# Reading a minibinder's interface with an S1 motif protein

The target is an S1 motif domain-containing protein from a Planctomycetota bacterium, or possibly one domain of it: MSCDWLKPYIGCVVVCDLDEFYLVIGTLTDVSDLHLAFVDADLHDHREANSTKEVYVMETRKIGVRVNRARLAIPLHRLVGISRMDEVVA

The starting design is a 90-residue minibinder: MKLKKYEVLVPSGRKFIVYAIEFDDGYYLAYQTKQSIETVKKNWKKYVEKNKLSEEDDMSKEELARILRNFGKKGKENKVTLLEEVEIEN

This is the structural model for those sequences.
């Protein structure tokens, strides 16, 4: 599976849906056929959250990323969806 | 208009800085940066433009307070402290 379609997201703050439990919001810095790499990311476990995924994303847009991972890599095969934070709609 | 610098202390002991712009109508925009309040005072319009923030991203005083107290882990509140406040021009 080629990662070429992800390259336009490099340098952007992105919202990555991984599965029903996890999201990542952070700055995408690198991609490969096997992984995505981020800096200044929140690896967010929805099971521990005070709010829905949708509310969490909008709150993060409003006040910024609460960083819990200075650097983060995730396997590409875990990616369900990706969007730019500045393209999230209410 | 006012520019307010908040410190958010999460239960784990980590601290985050959130700046909020209070408009004359009592609504707020916010964002995080490591820059000083003097730098933010000079650059806040560029941040708003770069991040495509609009009136739809404005928060009431109550919404801002709720988000700052509650972003993070379920069942725990953050300690929010106003550190600095300066007047700014539109």
């Amino acid at each position: 599976m080629s990662c070429d379609w992800l390259k336009p997201y490099i340098g952007c703050v992105v919202v990555c849906d991984l599965d029903e439990f996890y999201l990542v919001i952070g700055t995408l810095t690198d991609v490969s056929d096997l992984h995505l790499a981020f800096v200044d990311a929140d690896l967010h476990d929805h099971r521990e959250a005070n709010s829905t995924k949708e509310v969490y994303v909008m709150e993060t847009r409003k006040i910024g990323v609460r960083v819990n991972r200075a650097r983060l890599a995730i396997p590409l095969h875990r990616l369900v969806g990706i969007s730019r934070m500045d393209e999230v709609v209410a | 208009m006012k520019l307010k610098k908040y410190e958010v202390l999460v239960p784990s002991g980590r601290k985050f800085i959130v700046y909020a712009i209070e408009f004359d109508d009592g609504y707020y925009l916010a964002y995080q940066t490591k820059q000083s309040i003097e730098t933010v005072k000079k650059n806040w319009k560029k941040y708003v433009e770069k991040n495509k923030l609009s009136e739809e991203d404005d928060m009431s005083k109550e919404e801002l307070a709720r988000i700052l107290r509650n972003f993070g882990k379920k069942g725990k509140e953050n300690k929010v402290t106003l550190l600095e406040e300066v007047e700014i021009e539109n």

The site includes the target's helical E59 to I63, the loop from G64 to N68, and patches around N50 and D86. All structures and shifts in binding described here are computed, and none has been checked by experiment. Each trial mutates the binder's best version so far, called the baseline, which stays in place unless a variant beats it.

## Around the target helix

Problem: What follows from I67T, in the binder's second helix?

Solution: The variant comes out level in the prediction. Threonine rests against target E59 and I63 just as isoleucine does, so a smaller, more polar branched side chain seems adequate here.

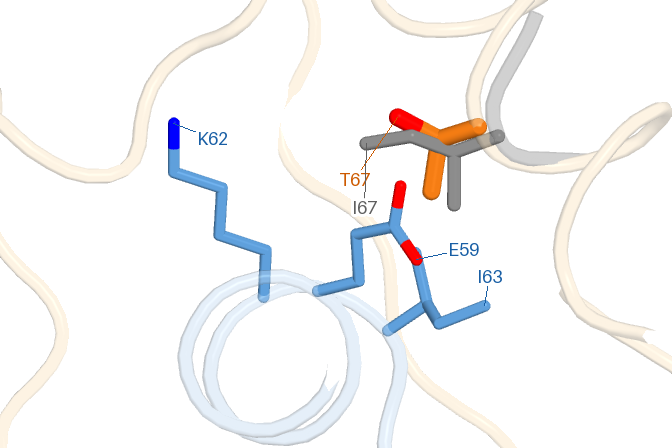
I67T is shown with the old side chain in gray, the new one in orange, and target E59, K62 and I63 in blue. Only one of the repeated predictions is pictured each time, with dashes for its possible hydrogen bonds; some don't hold up in repeat predictions, and the text doesn't count them.

Problem: How does A30Q, in the binder's third strand, fare?

Solution: It is far less likely to bind, by the model. Alanine only grazes target K62 and I63, and with glutamine the binder cannot be placed reliably. There may be no room for a longer polar side chain.

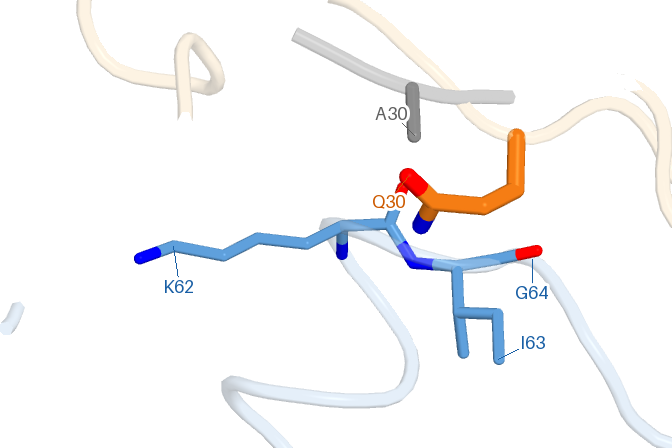
A30Q is shown with target K62, I63 and G64.

Problem: What does E63W do in the second helix?

Solution: This mutation falls behind in the prediction. Glutamate forms a salt bridge with target K62, which neutral, bulky tryptophan cannot replace. That loss is a plausible cause, though the variant's position on the target is uncertain.

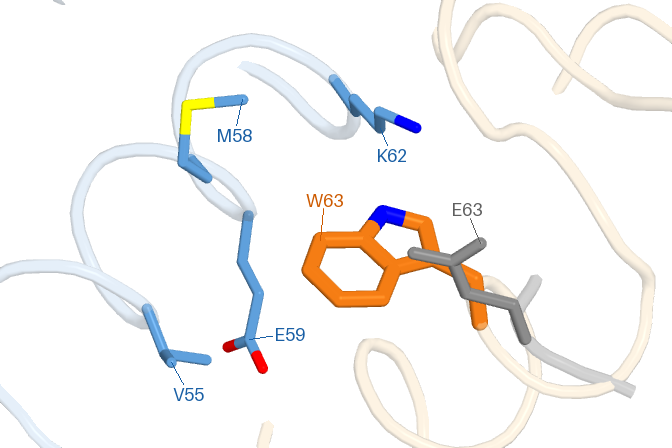
E63W appears with target V55, M58, E59 and K62.

Problem: What happens when F16R, in the second strand, joins the loop mutation K52L?

Solution: The pair comes out far behind in the prediction. In the baseline, binder F16 lies against target R66, while binder K52 touches target D86 and hydrogen-bonds to the target backbone at R61. No dependable arrangement emerges for the variant. The new arginine might repel target R66, but neither mutation is tested alone.

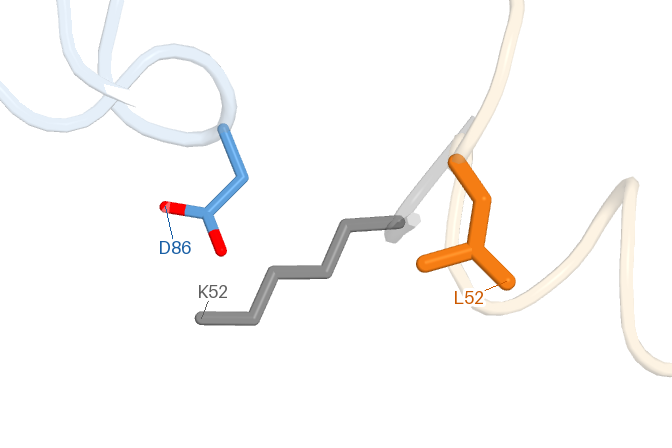
K52L is shown near target D86, with the variant laid onto the earlier design's pose.

Problem: How do the loop mutations K52M and F71P fare together?

Solution: Binding is about as likely as before, by the model. Methionine loses the backbone bond to target R61 and only brushes D86. Proline gives up phenylalanine's packing against target I63 and R66, and binder N70 and G75 lose backbone bonds to target N50. The contacts do not explain why these losses are tolerated.

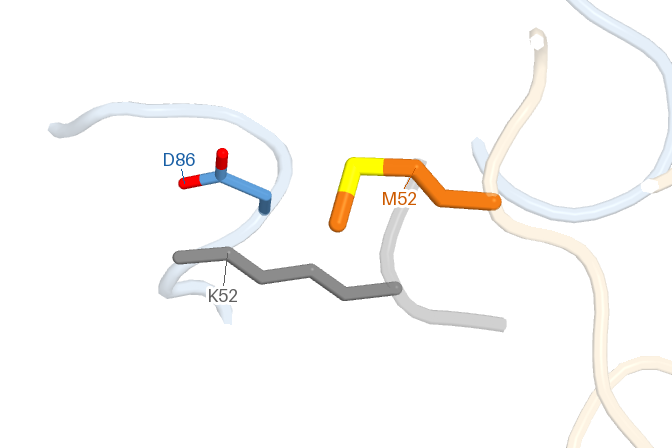
K52M is shown beside target D86.

Problem: Does L64F, in the second helix, make a difference?

Solution: The prediction is essentially unchanged. Neither leucine nor phenylalanine keeps a consistent contact with the target, and the swap preserves the position's hydrophobic character.

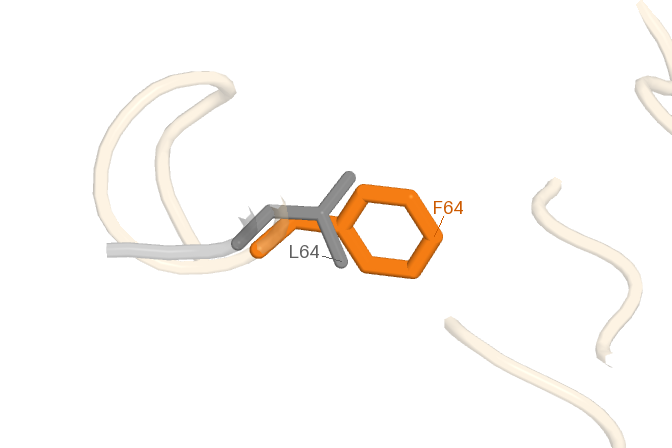
L64F is shown with no target residue close enough to draw.

## The flanks of the helix

Problem: What comes of pairing E56M and D58L in a binder loop?

Solution: The variant comes out ahead in the prediction, and both mutations enter the baseline. The original acidic residues only skim target K62. Methionine now settles against target R61, V89 and A90, while leucine still hardly reaches K62. Added nonpolar packing may help, but the pair also removes negative charge, and their effects cannot be separated.

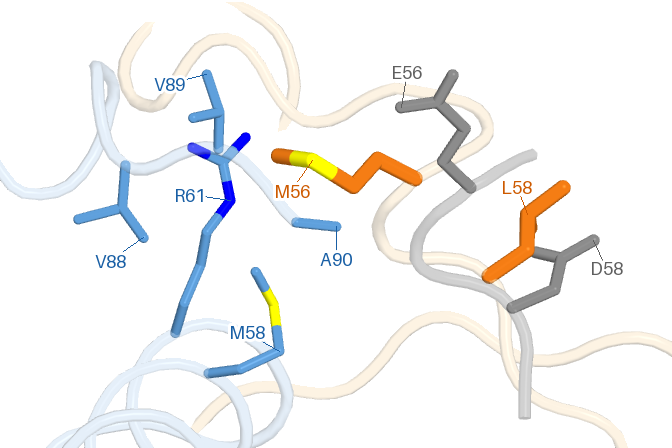
E56M and D58L appear with target M58, R61, V88, V89 and A90.

Problem: How does N70H, in the second helix, compare?

Solution: It ties with the baseline in the prediction. Both residues hydrogen-bond to target N50 through their own backbone, which probably leaves the side chain free to vary.

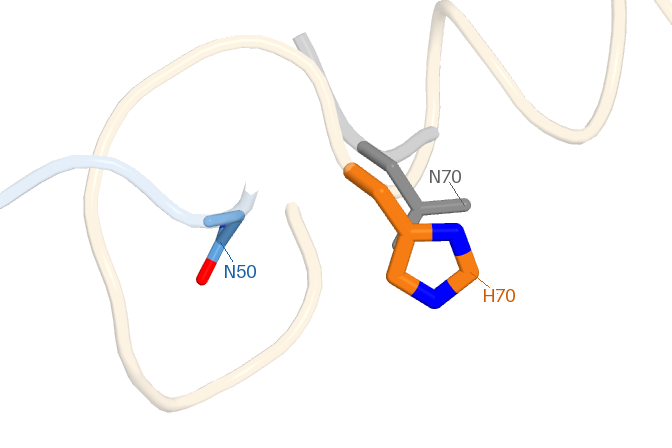
N70H is shown beside target N50.

Problem: What is the effect of R14K in the second strand?

Solution: By the model, binding is about equally likely. Lysine keeps the positive charge and the hydrogen bond to the backbone of target V67. Packing against target N68 disappears, as do some contacts with the target helix, at no evident cost.

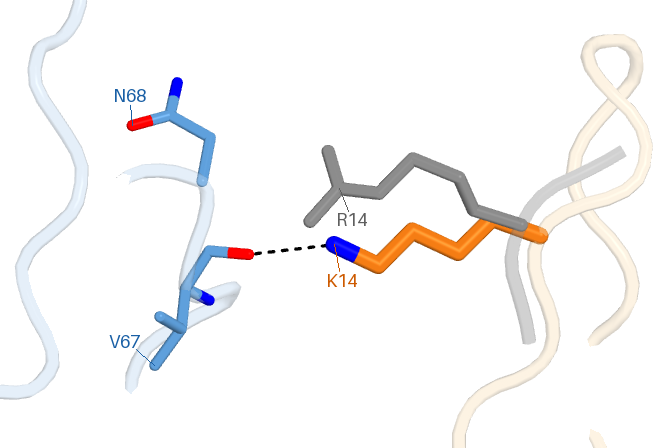
R14K is shown with target V67 and N68.

Problem: Where does V10E, in the first strand, leave the design?

Solution: It is more likely to bind, by the model, and becomes the baseline. Valine scarcely reaches target R66, whereas glutamate forms a salt bridge with it. The charge pairing appears to outweigh the packing lost between binder F16 and target R66, and between binder A30 and target I63.

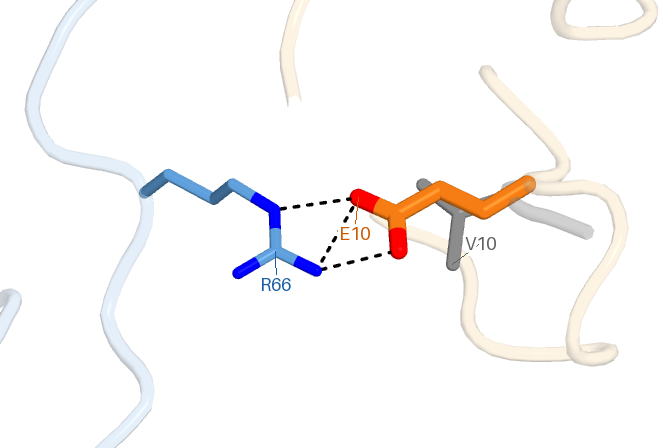
V10E appears beside target R66.

Problem: What do the loop mutations K52N and M56S do together?

Solution: They leave the prediction about level. Asparagine hydrogen-bonds to target D86 and removes a positive charge near target R84, while serine gives up methionine's packing against target M58, R61 and V89. A gain may offset a loss, or neither side chain may matter greatly.

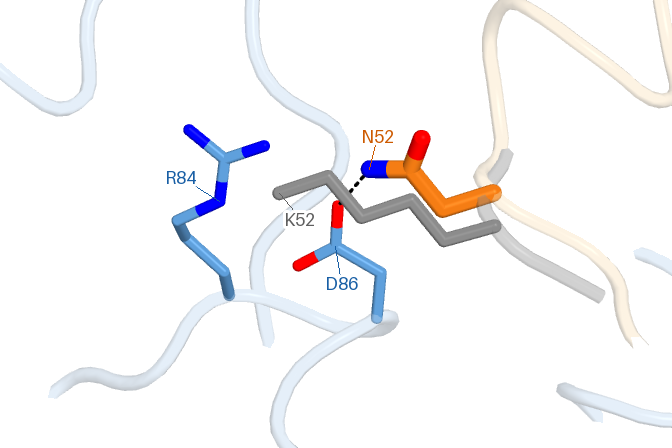
K52N is shown with target R84 and D86.

## Where the target helix meets its loop

Problem: What results from Y31F in the third strand?

Solution: The variant moves ahead in the prediction and is carried forward. Either ring makes only glancing contact with target I63. With the hydroxyl gone, binder A30 regains its packing against that residue, although binder Q32 and K52 each lose a backbone hydrogen bond. A subtle reseating is possible, but the contacts offer no clear explanation.

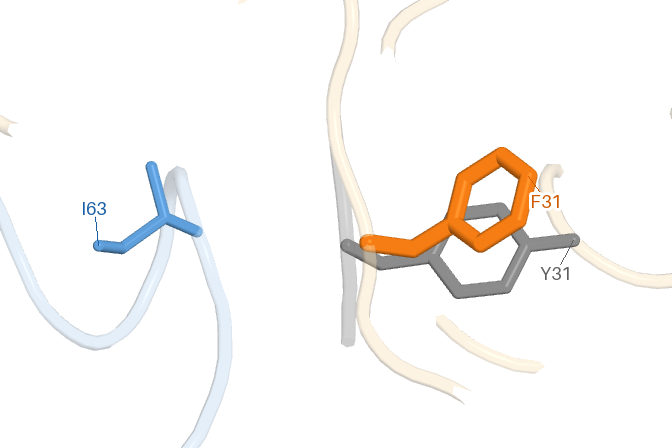
Y31F is shown beside target I63.

Problem: How does Q32T, in the adjoining binder loop, fare?

Solution: Binding becomes far less likely, by the model. Glutamine hydrogen-bonds to the target backbone at I63, G64 and V65. Threonine still touches target G64 but keeps only the bond to V65. Glutamine's longer reach and its amide, which both donates and accepts hydrogen bonds, probably suit this stretch of backbone.

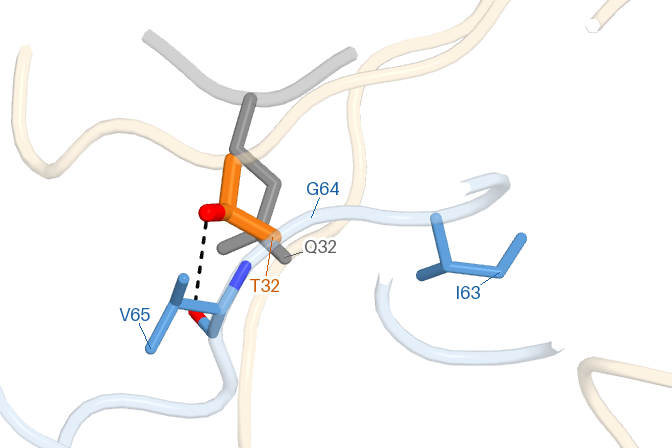
Q32T appears with target I63, G64 and V65.

## The helix face and the target's N50 loop

Problem: What does the loop mutation F71P do on its own?

Solution: It comes out roughly even in the prediction. Phenylalanine lies against target Y56, E59, T60, I63 and R66, whereas proline merely brushes N50 and R66. Binder E10 also loses its salt bridge. New hydrogen bonds from binder N70 to target N50 and E59, along with renewed packing by binder F16, may compensate.

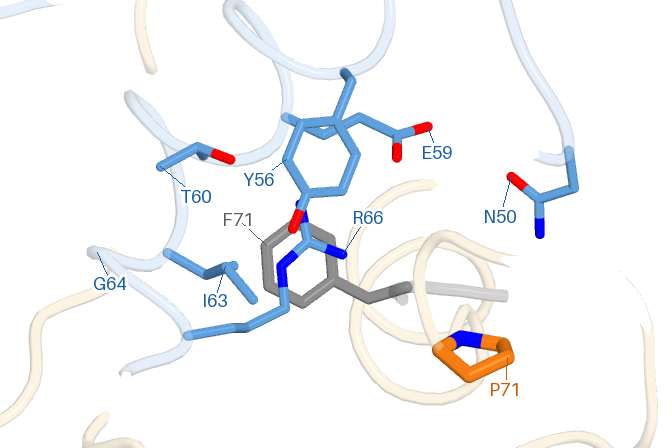
F71P is shown with target N50, Y56, E59, T60, I63, G64 and R66.

Problem: What follows from N70R in the second helix?

Solution: The model finds it about as likely to bind as the baseline. Arginine keeps the backbone-mediated bond to target N50 and adds a bond to that residue's own backbone. An extra hydrogen bond need not help, perhaps because it displaces one made with water.

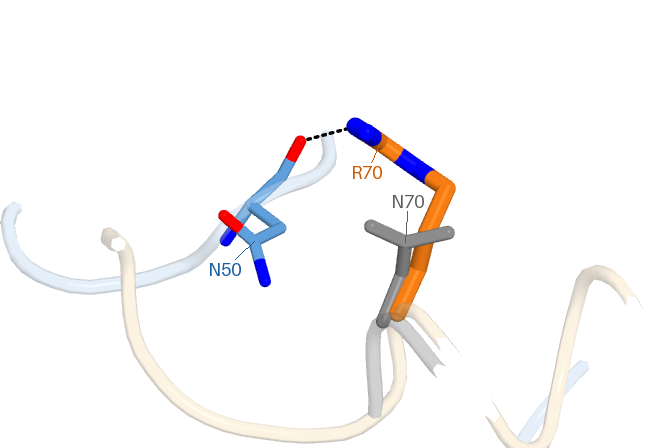
N70R appears beside target N50.

Problem: How do K52M and F71K, both in loops, fare as a pair?

Solution: They come out behind in the prediction. Methionine still touches target D86 but cannot keep the salt bridge that lysine makes there in this baseline. At binder position 71, lysine abandons the ring's broad packing and only grazes target N50. The bridge from binder E10 to target R66 also goes. Any of these losses could contribute.

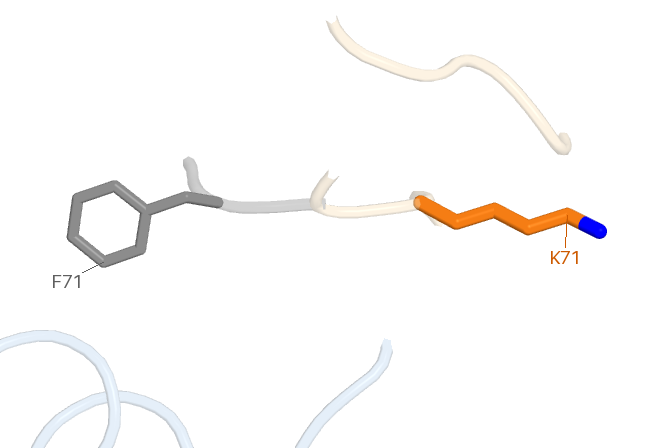
F71K is shown with the old binder laid onto the new pose and no target residue near enough to draw.

Problem: What happens when L64R, in the second helix, accompanies F71L?

Solution: The variant is much less likely to bind, by the model. At binder position 71, leucine retains packing against target Y56 and I63 but loses E59, T60 and R66. The new arginine finds no lasting target contact. Since proline is tolerated at 71, reduced packing alone is an incomplete explanation, and a charge at 64 may disturb the binder's own fold.

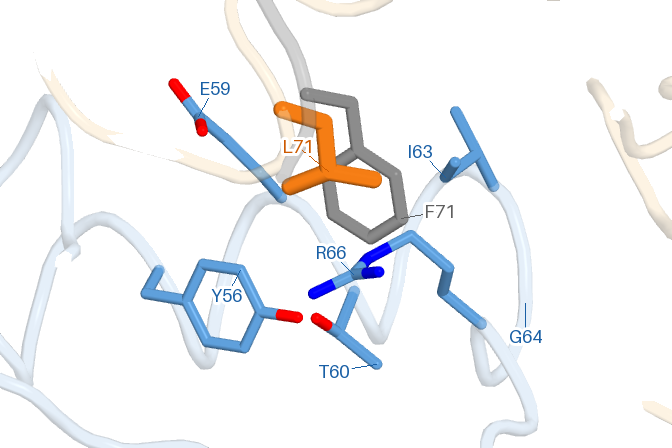
F71L appears with target Y56, E59, T60, I63, G64 and R66.

Problem: What comes of A30E in the third strand with D57E in a loop?

Solution: This pair lands far behind in the prediction. In the baseline, binder A30 nestles against target I63 and binder D57 forms a salt bridge with target R61. The variant has no trustworthy placement. Crowding at position 30 would fit the result for A30Q, although lengthening the acid at 57 may also matter.

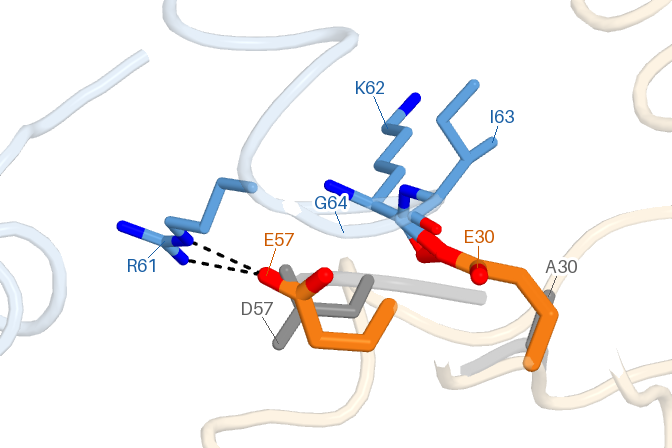
A30E and D57E are shown with target R61, K62, I63 and G64.

Problem: How does the design respond to the loop mutations F71R and G75S?

Solution: By the model, it is far less likely to bind. Arginine touches target I63 and bonds to the backbone of G64, but loses the ring's other packing. Serine lacks glycine's faint contact with target N50, and the nearby hydrogen bonds rearrange. A positive charge near target R66 or a less flexible binder loop could be responsible.

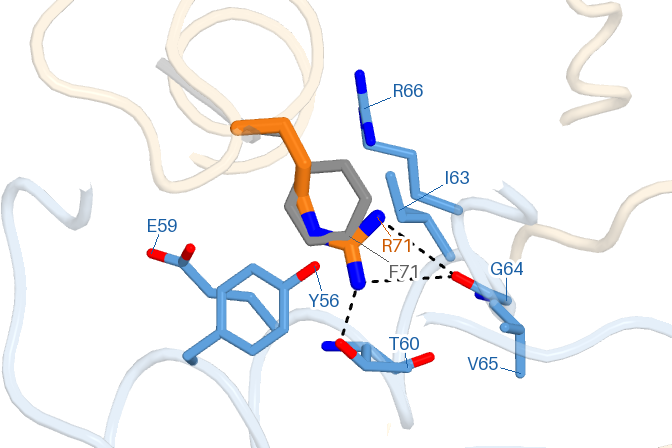
F71R is shown with target Y56, E59, T60, I63, G64, V65 and R66.

## The whole interface

The best design carries V10E, Y31F, E56M and D58L, and comes out far ahead of the start in the prediction, with a confidently modelled interface: MKLKKYEVLEPSGRKFIVYAIEFDDGYYLAFQTKQSIETVKKNWKKYVEKNKLSEMDLMSKEELARILRNFGKKGKENKVTLLEEVEIEN

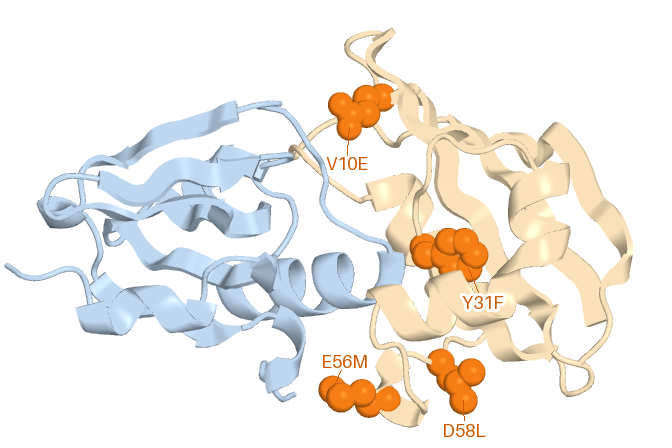
The final complex shows the target in pale blue and the binder in pale orange, with side chains that differ from the start as orange spheres.

The predictions favor a close, largely nonpolar fit around target I63, supplied by binder A30, M59, I67, L68 and F71. They prefer a small side chain at binder position 30, phenylalanine over tyrosine at 31, and glutamine at 32 to reach the target backbone.

Around this center, they favor acids facing the target's basic residues: binder E10 with target R66, binder E63 with target K62 and, on less direct evidence, binder D57 with target R61. Hydrophobic residues at binder positions 56 and 58 are favored as a pair, though methionine is not shown to be essential. Near target E48 and N50 the binder relies largely on its backbone, and its position 70 accepts varied side chains. Lysine at 14 and threonine at 67 are also tolerated.

The predictions argue against putting a long polar residue at binder position 30, shortening Q32 to threonine, or replacing the acid at 63 with tryptophan. Position 71 accepts phenylalanine or proline. Positive charges at binder positions 16, 64 and 71 deserve caution, although each falls behind only in trials that include another mutation.